A minibinder against an Acidobacteriota phosphoribosyltransferase

The starting design is a mostly helical, 66-residue minibinder that sits across two neighbouring surfaces of a phosphoribosyltransferase from Acidobacteriota. Its short strand pairs with a strand near the target's N-terminus, while its C-terminal portion rests against target helices. Nothing here is measured in an experiment; all structures and binding effects are computational predictions.

Target sequence: MTENQIDLVPSPEKVMDILVKTGAYRKGHFIYPNGKHASHYFQMPLAFRHYDNARVLAVGLSRLFRMEKSIASHLPKVSIISPSPGGIMVAFGVREALSAQQISWAEMEDGKRQFRQYMSDYELYPAIIVDDINRSGKAINETIEIVQAAGSEVIGIGTIAAFEDAPQEFNGIPAKSLLKFDVNFYGTEDEWKSTHTDSTAETETVRF

Starting binder sequence: MTKEELRQIIRNDPNVWDYIDSQGDSIMKDDFREYMSSKGFSPDTIEEILDAIANFELDFFVDVDV

Folding the sequences together gives this model.
Amino acid sequence: MTENQIDLVPSPEKVMDILVKTGAYRKGHFIYPNGKHASHYFQMPLAFRHYDNARVLAVGLSRLFRMEKSIASHLPKVSIISPSPGGIMVAFGVREALSAQQISWAEMEDGKRQFRQYMSDYELYPAIIVDDINRSGKAINETIEIVQAAGSEVIGIGTIAAFEDAPQEFNGIPAKSLLKFDVNFYGTEDEWKSTHTDSTAETETVRF
Amino acid sequence: MTKEELRQIIRNDPNVWDYIDSQGDSIMKDDFREYMSSKGFSPDTIEEILDAIANFELDFFVDVDV
Repeated sequence: MTENQIDLVPSPEKVMDILVKTGAYRKGHFIYPNGKHASHYFQMPLAFRHYDNARVLAVGLSRLFRMEKSIASHLPKVSIISPSPGGIMVAFGVREALSAQQISWAEMEDGKRQFRQYMSDYELYPAIIVDDINRSGKAINETIEIVQAAGSEVIGIGTIAAFEDAPQEFNGIPAKSLLKFDVNFYGTEDEWKSTHTDSTAETETVRF
Repeated sequence: MTKEELRQIIRNDPNVWDYIDSQGDSIMKDDFREYMSSKGFSPDTIEEILDAIANFELDFFVDVDV
């Protein structure tokens, strides 16, 4: 059976294997921007450094969108939008795989998420928001707002990975992902150490 | 066959993508071979398409005609 089967969407195991072999999935002692401690961190740009890996991830995510007739019926007149520069590689791959006519991204500038000025003169097609990781959903929500302010709508949302406790939908739009991962957070270094008594990992402060 | 020749086949005949769109997250090779044979594709072309699917490459061959 397996020898006669071809996957159209990579399994969570295949996705995790890519993240491990590329170094994108990291174990250690990490301090996140909210001050909490964790044993895991995803450095997703490492997974996209090599075309073969980026192709598998981007095509896999794009096929989750194609399975939705409400999304597929808009192709190719859609915009693939990343909430941040960190998701540009994902967005570019998905744009290519869907033959989507538009791609753009937002950035944080002075505490405000916004498109770059070069995007303000174009009609924005219905948007599919893609990013590397869905965590709190804050960046995705902010991106929905600026898409709506630009006179368009969001028709799809997806990420390569999502935390198990990340929002599963935004304004009724399901959040898709190739991999769900449970990350335990600890409020203090002592709390982390009490559950990791044999660890010698040095702390690393991470950013997004 | 070259990748450009395969691309032209895919672009001119949407049967492959129609089949893919009717499936979930996987396909069975023998079912695909039977379907494509019924559409007149040669065995060699069918195996080239299956390789492109297995390598997550086919999506880059499909295009929308104007």

Binder residues Asp25, Ile27, Lys29 and Asp30 form hydrogen bonds, mostly through their backbone, along the target stretch from Glu3 to Val9. Binder Phe56 nestles among target Leu8, Val9, Pro10, Val56 and Val59, bridging that stretch and the helical surface where binder Phe60 lies. All mutations are in the binder, and each mutant is built from and compared with the best design so far.

The first mutant changes leucine 50 to alanine and glutamate 57 to alanine, and predicted binding is greatly reduced. The original side chains lie against target Ile6 and Arg55, respectively. Trimming them plausibly removes hydrophobic support and a favorable charge, but the mutant cannot be placed reliably, so its contacts are unknown.

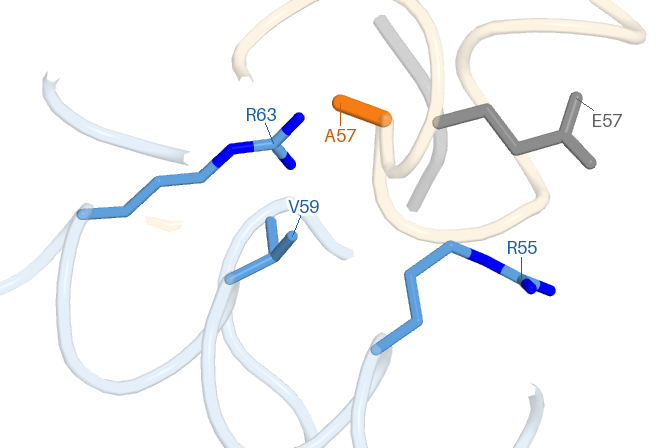
Glutamate 57 to alanine, overlaid on the earlier pose, with the old side chain gray, the new one orange and target Arg55, Val59 and Arg63 blue. These views use one predicted model apiece and draw its polar contacts as dashes; the text counts only contacts that most of the models share.

Changing glycine 24 to leucine and asparagine 55 to glutamine gives a poorer predicted binder. The pose shifts: binder Leu24 finds no lasting partner, and position 55 trades its backbone hydrogen bond to target Arg55 for contact with target Tyr51. The loop may need glycine's flexibility, though that mutation is not isolated.

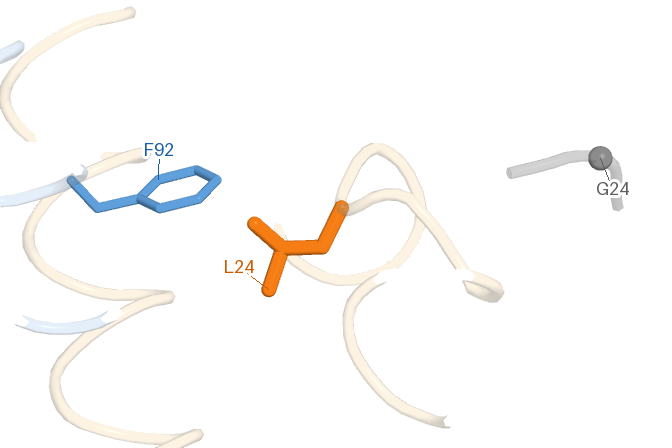
Glycine 24 to leucine near target Phe92, with the old binder overlaid on the new pose.

With lysine 29 to arginine and asparagine 55 to glutamine, predicted binding is essentially unchanged. Both positions keep their hydrogen bonds, many of which use the backbone. Since binder Gln55 is tolerated here, the glycine mutation is the likelier cause of the previous loss. The starting design stays in place.

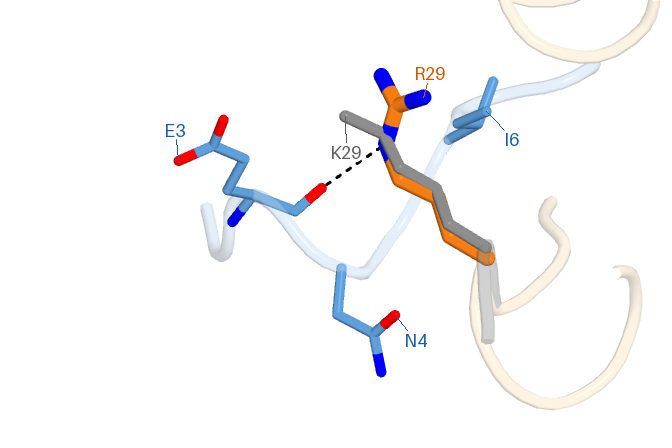
Lysine 29 to arginine beside target Glu3, Asn4 and Ile6.

Mutating isoleucine 20 to leucine and aspartate 25 to arginine improves predicted binding. Binder Leu20 still touches target Leu8, while binder Arg25 keeps the backbone bonds to target Leu8 and Val9 and also reaches Met67. Nearby, binder Asp21 gains a salt bridge with target Arg66. The longer reach or the new charge pair could explain the gain, and both mutations are carried forward.

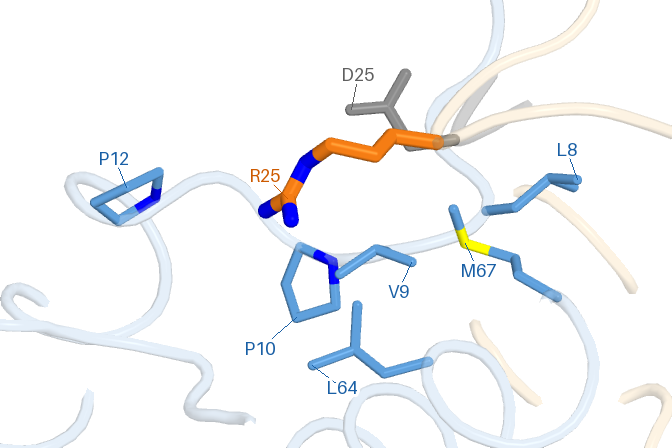
Aspartate 25 to arginine with target Leu8, Val9 and Met67.

Predicted binding falls sharply on changing serine 26 to alanine, lysine 29 to glycine and phenylalanine 56 to leucine. No dependable pose emerges. The first two positions had touched target Glu3 through Ile6, and glycine may loosen that pairing; leucine may also underfill the hydrophobic site around target Val56 and Val59. These effects cannot be separated.

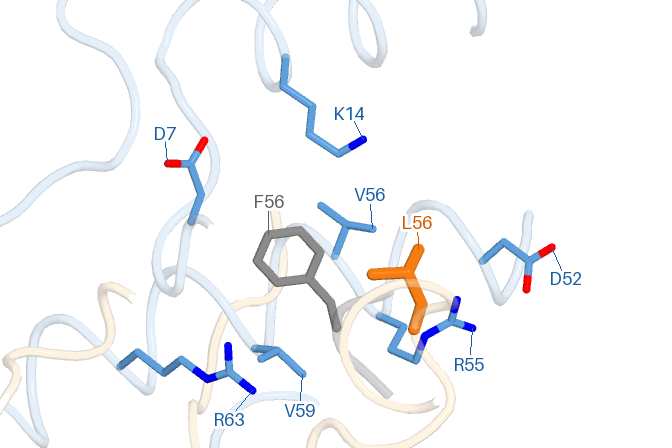
Phenylalanine 56 to leucine, overlaid on the earlier pose, with target Lys14, Val56 and Val59.

The mutant with arginine 25 to lysine and phenylalanine 56 to aspartate is a much poorer predicted binder. Binder Lys25 keeps its backbone bonds but loses target Met67. Binder Asp56 touches only target Arg55 and Val59, giving up Leu8, Val9, Pro10, Lys14 and Val56. A small, charged group is probably costly in this largely nonpolar site.

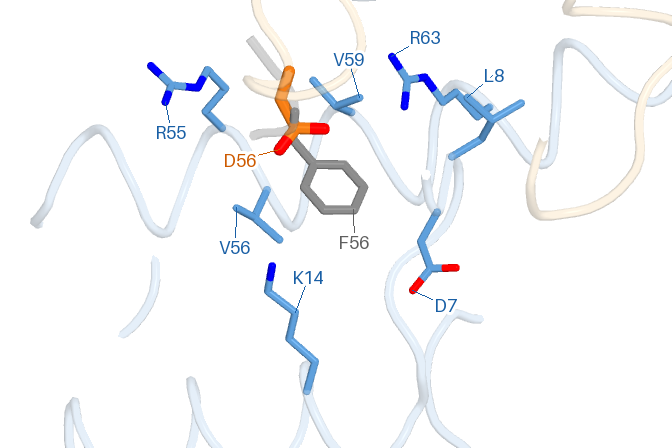
Phenylalanine 56 to aspartate among target Leu8, Arg55, Val56 and Val59.

Serine 26 to glutamine with isoleucine 27 to threonine greatly reduces predicted binding. Beforehand, binder Ser26 touches target Gln5, and binder Ile27 pairs with the backbone of target Ile6 while covering Leu8. The mutant's placement is uncertain, but threonine, though comfortable in strands, may be too small and polar to provide that cover.

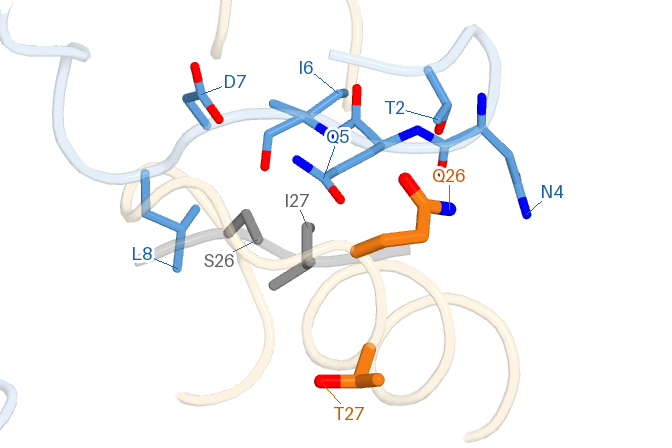
Serine 26 to glutamine and isoleucine 27 to threonine, overlaid on the earlier pose, with target Gln5, Ile6 and Leu8.

Changing isoleucine 53 to valine and aspartate 63 to asparagine yields a better predicted binder. Position 53 only grazes the target with either side chain. Binder Asn63, however, forms hydrogen bonds to target Ser99 and the backbone of target Glu96, where aspartate had no stable contact. An amide can donate hydrogen bonds and avoids repelling a glutamate, which probably accounts for the gain. Both mutations are kept.

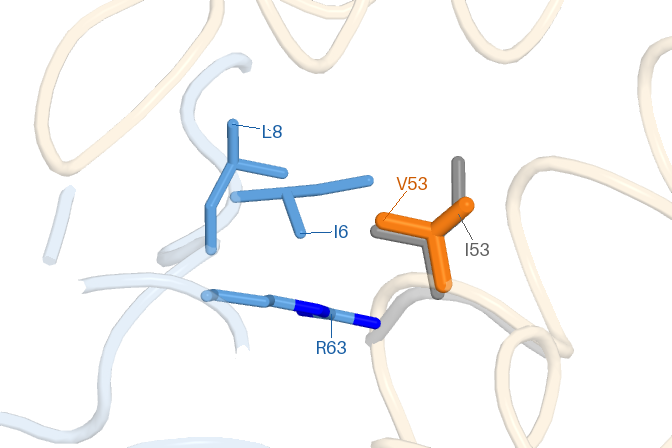
Isoleucine 53 to valine near target Ile6, Leu8 and Arg63.

Phenylalanine 56 to tyrosine with valine 64 to threonine leaves predicted binding about the same. The tyrosine gains a hydrogen bond to the backbone of target Asp7 but loses contact with target Leu8, Val9 and Lys14, perhaps an even trade. Binder Thr64 merely brushes target Ser99. Neither mutation is adopted here.

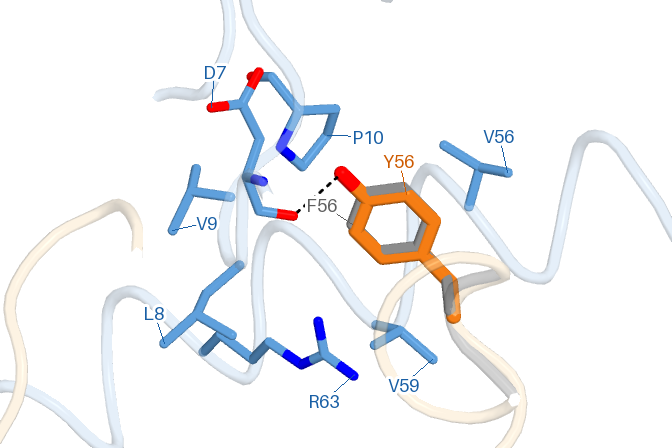
Phenylalanine 56 to tyrosine with target Asp7, Leu8, Val9 and Pro10.

After asparagine 15 to serine and phenylalanine 60 to isoleucine, predicted binding is effectively unchanged. Position 15 has no regular target partner either way. Binder Ile60 gives up target Tyr51 and Arg55 but holds Val59, Glu96 and Ala97, suggesting that a smaller hydrophobic side chain suffices. The mutant is set aside.

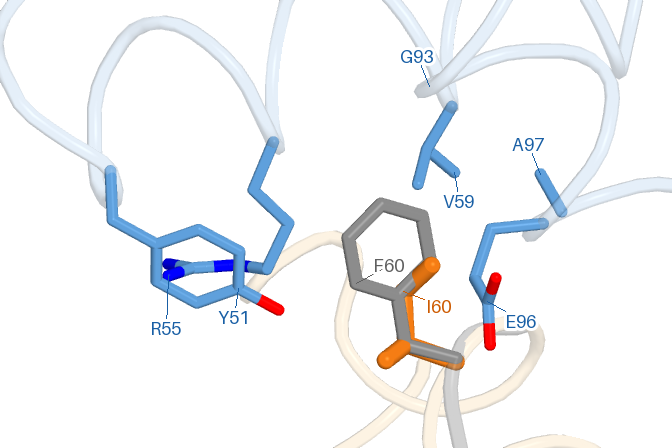
Phenylalanine 60 to isoleucine with target Tyr51, Arg55, Val59, Glu96 and Ala97.

Combining methionine 28 to asparagine, phenylalanine 56 to tyrosine and phenylalanine 60 to isoleucine gives a comparable predicted binder. Binder Asn28 replaces packing against target Asn4 and Gln5 with a hydrogen bond to Asn4, while binder Lys29 and Asp30 lose bonds to that residue. The tyrosine again bonds to target Asp7, and the isoleucine keeps its smaller footprint. Gains and losses may cancel, and nothing is carried forward.

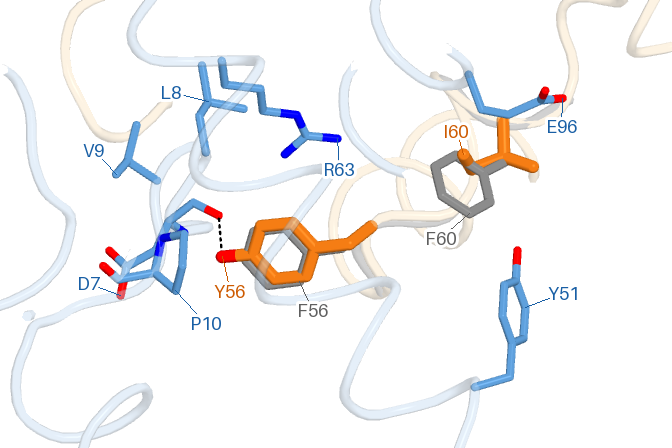
Phenylalanine 56 to tyrosine and phenylalanine 60 to isoleucine with target Asp7, Pro10, Tyr51 and Glu96.

Predicted binding holds roughly steady with tryptophan 17 to methionine and phenylalanine 56 to tyrosine. Methionine lies against target Arg66 as tryptophan does, so the large ring appears dispensable. Tyrosine again exchanges some packing for a bond to target Asp7. The best design so far stands.

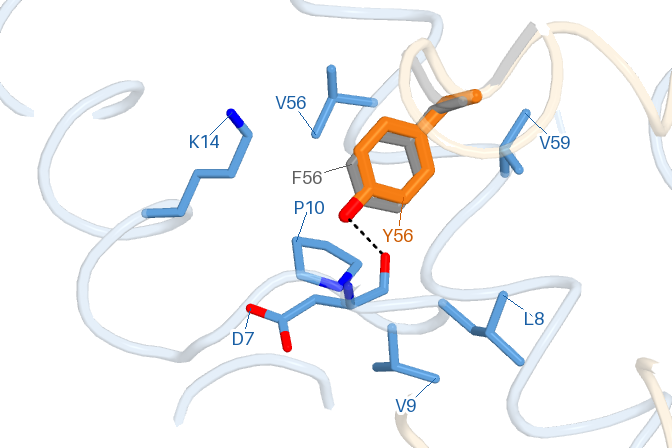
Phenylalanine 56 to tyrosine beside target Asp7, Pro10, Lys14 and Val59.

Lysine 29 to serine, aspartate 30 to isoleucine and asparagine 63 to valine together make a far poorer predicted binder. The replaced residues bond to target Glu3 and Asn4 at one end of the interface and target Glu96 and Ser99 at the other. Valine cannot supply an amide's hydrogen bonds, and the other mutations may disturb the local backbone, but there is no trustworthy pose to confirm this.

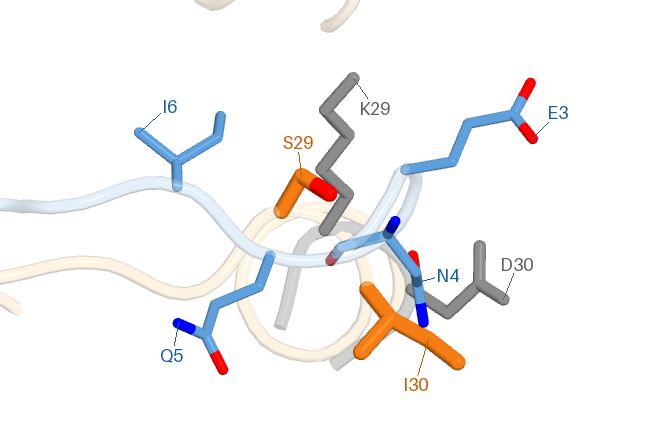
Lysine 29 to serine and aspartate 30 to isoleucine, overlaid on the earlier pose, with target Glu3 through Ile6.

With tryptophan 17 to methionine, phenylalanine 60 to isoleucine and valine 64 to threonine, predicted binding is improved. Their own contacts do not explain it: binder Met17 only skims target Arg63 and Arg66, binder Ile60 loses target Tyr51 and Arg55, and binder Thr64 has no stable partner. The benefit may be indirect, as binder Asp21 gains a salt bridge to target Arg63 and binder Phe56 reaches target Asp7. Each mutation has already appeared in a neutral mutant, so none earns sole credit. All three are carried forward.

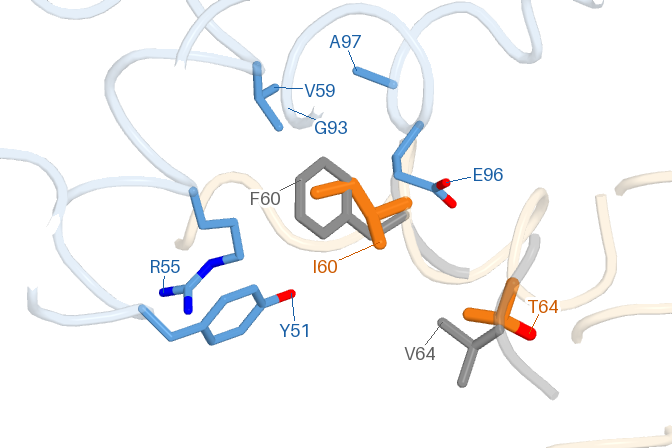
Phenylalanine 60 to isoleucine and valine 64 to threonine with target Val59, Glu96 and Ala97.

Methionine 36 to phenylalanine with phenylalanine 56 to tyrosine makes no clear difference to predicted binding. Position 36 stays off the interface. Tyrosine bonds to the backbone of target Asp7 while releasing Leu8, Val9 and Lys14, apparently another balanced exchange. Neither mutation is retained.

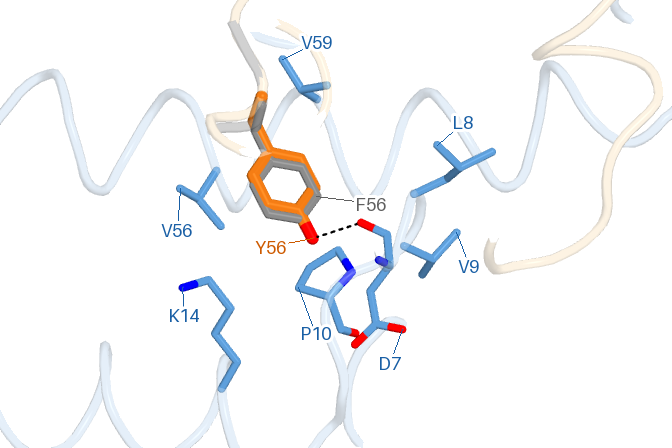
Phenylalanine 56 to tyrosine among target Asp7, Leu8, Val56 and Val59.

The mutant carrying arginine 25 to lysine and alanine 54 to isoleucine is a similar predicted binder and is not kept. Binder Lys25 preserves the backbone bonds and touches target Met67, a contact that arginine has by now lost. Binder Ile54 meets target Ile6, as alanine does. Tolerance of lysine here points to binder Asp56 as the cause of the earlier drop when those two came together.

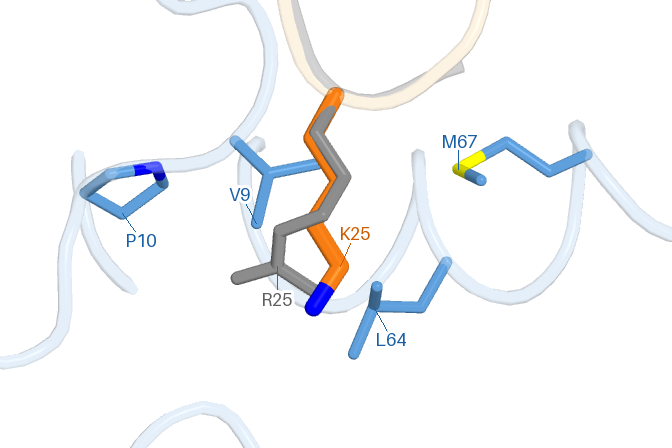
Arginine 25 to lysine with target Val9, Pro10, Leu64 and Met67.

Changing methionine 28 to serine and arginine 33 to serine leaves predicted binding about level. Binder Ser28 swaps packing for a hydrogen bond to target Asn4, binder Ser26 gains one to target Gln5, and position 33 loses only a glancing contact. Polar contacts seem an adequate substitute here, but the best design so far is retained.

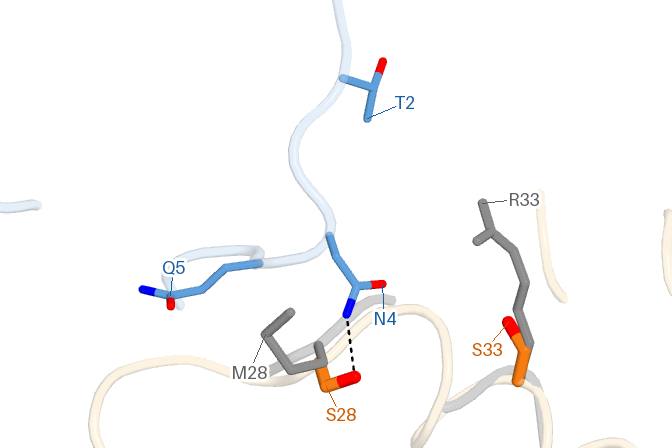
Methionine 28 to serine and arginine 33 to serine near target Thr2, Asn4 and Gln5.

Aspartate 21 to glutamine with asparagine 63 to lysine strongly reduces predicted binding. Binder Gln21 has a hydrogen bond to target Arg66 in place of salt bridges to Arg63 and Arg66. Binder Lys63 loses the bonds to the backbone of target Glu96 and Ala97. A neutral amide probably suits the arginines less well, and lysine may be too long for its site; either could drive the loss.

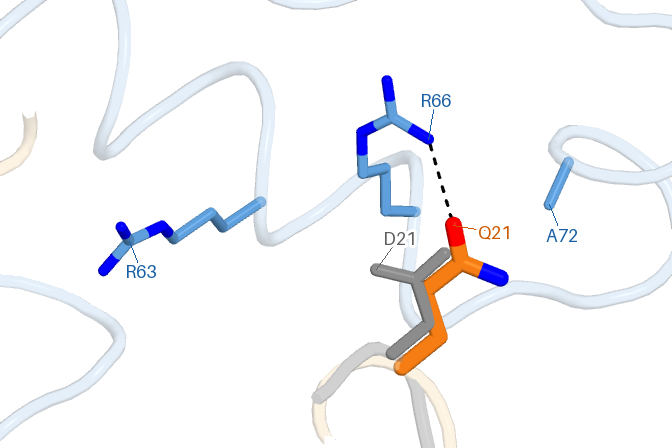
Aspartate 21 to glutamine with target Arg63, Arg66 and Ala72.

The best design overall is a far better predicted binder than the start. It carries tryptophan 17 to methionine, isoleucine 20 to leucine, aspartate 25 to arginine, isoleucine 53 to valine, phenylalanine 60 to isoleucine, aspartate 63 to asparagine and valine 64 to threonine.

Final binder sequence: MTKEELRQIIRNDPNVMDYLDSQGRSIMKDDFREYMSSKGFSPDTIEEILDAVANFELDIFVNTDV

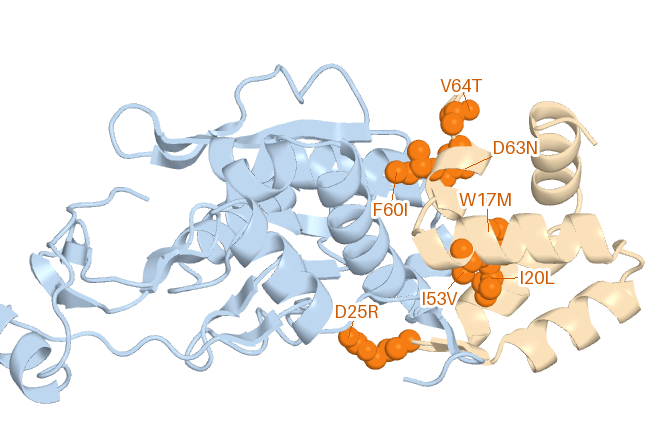
The final complex, with the target pale blue, the binder pale orange and side chains that differ from the start as orange spheres.

The predictions favor a binder whose residues 25 to 30 pair with the target's N-terminal stretch, with hydrophobic side chains such as binder Leu20 and Ile27 covering target Leu8 and Ile6. They favor an aromatic ring at binder position 56, either phenylalanine or tyrosine, and a hydrophobic residue at 60, where isoleucine is enough. Around this core they prefer an acid at binder position 21, facing target Arg63 and Arg66, and asparagine at binder position 63, bonding to the backbone of target Glu96 and Ala97. Binder positions 25 and 29 accept lysine or arginine, and 28 accepts small polar residues.

The predictions argue most clearly against aspartate at binder position 56. With less certainty, because the mutations came in groups, they also disfavor leucine at 24 or 56, threonine at 27, glycine or serine at 29, isoleucine at 30, trimming 50 and 57 to alanine, neutralizing 21, and valine or lysine at 63.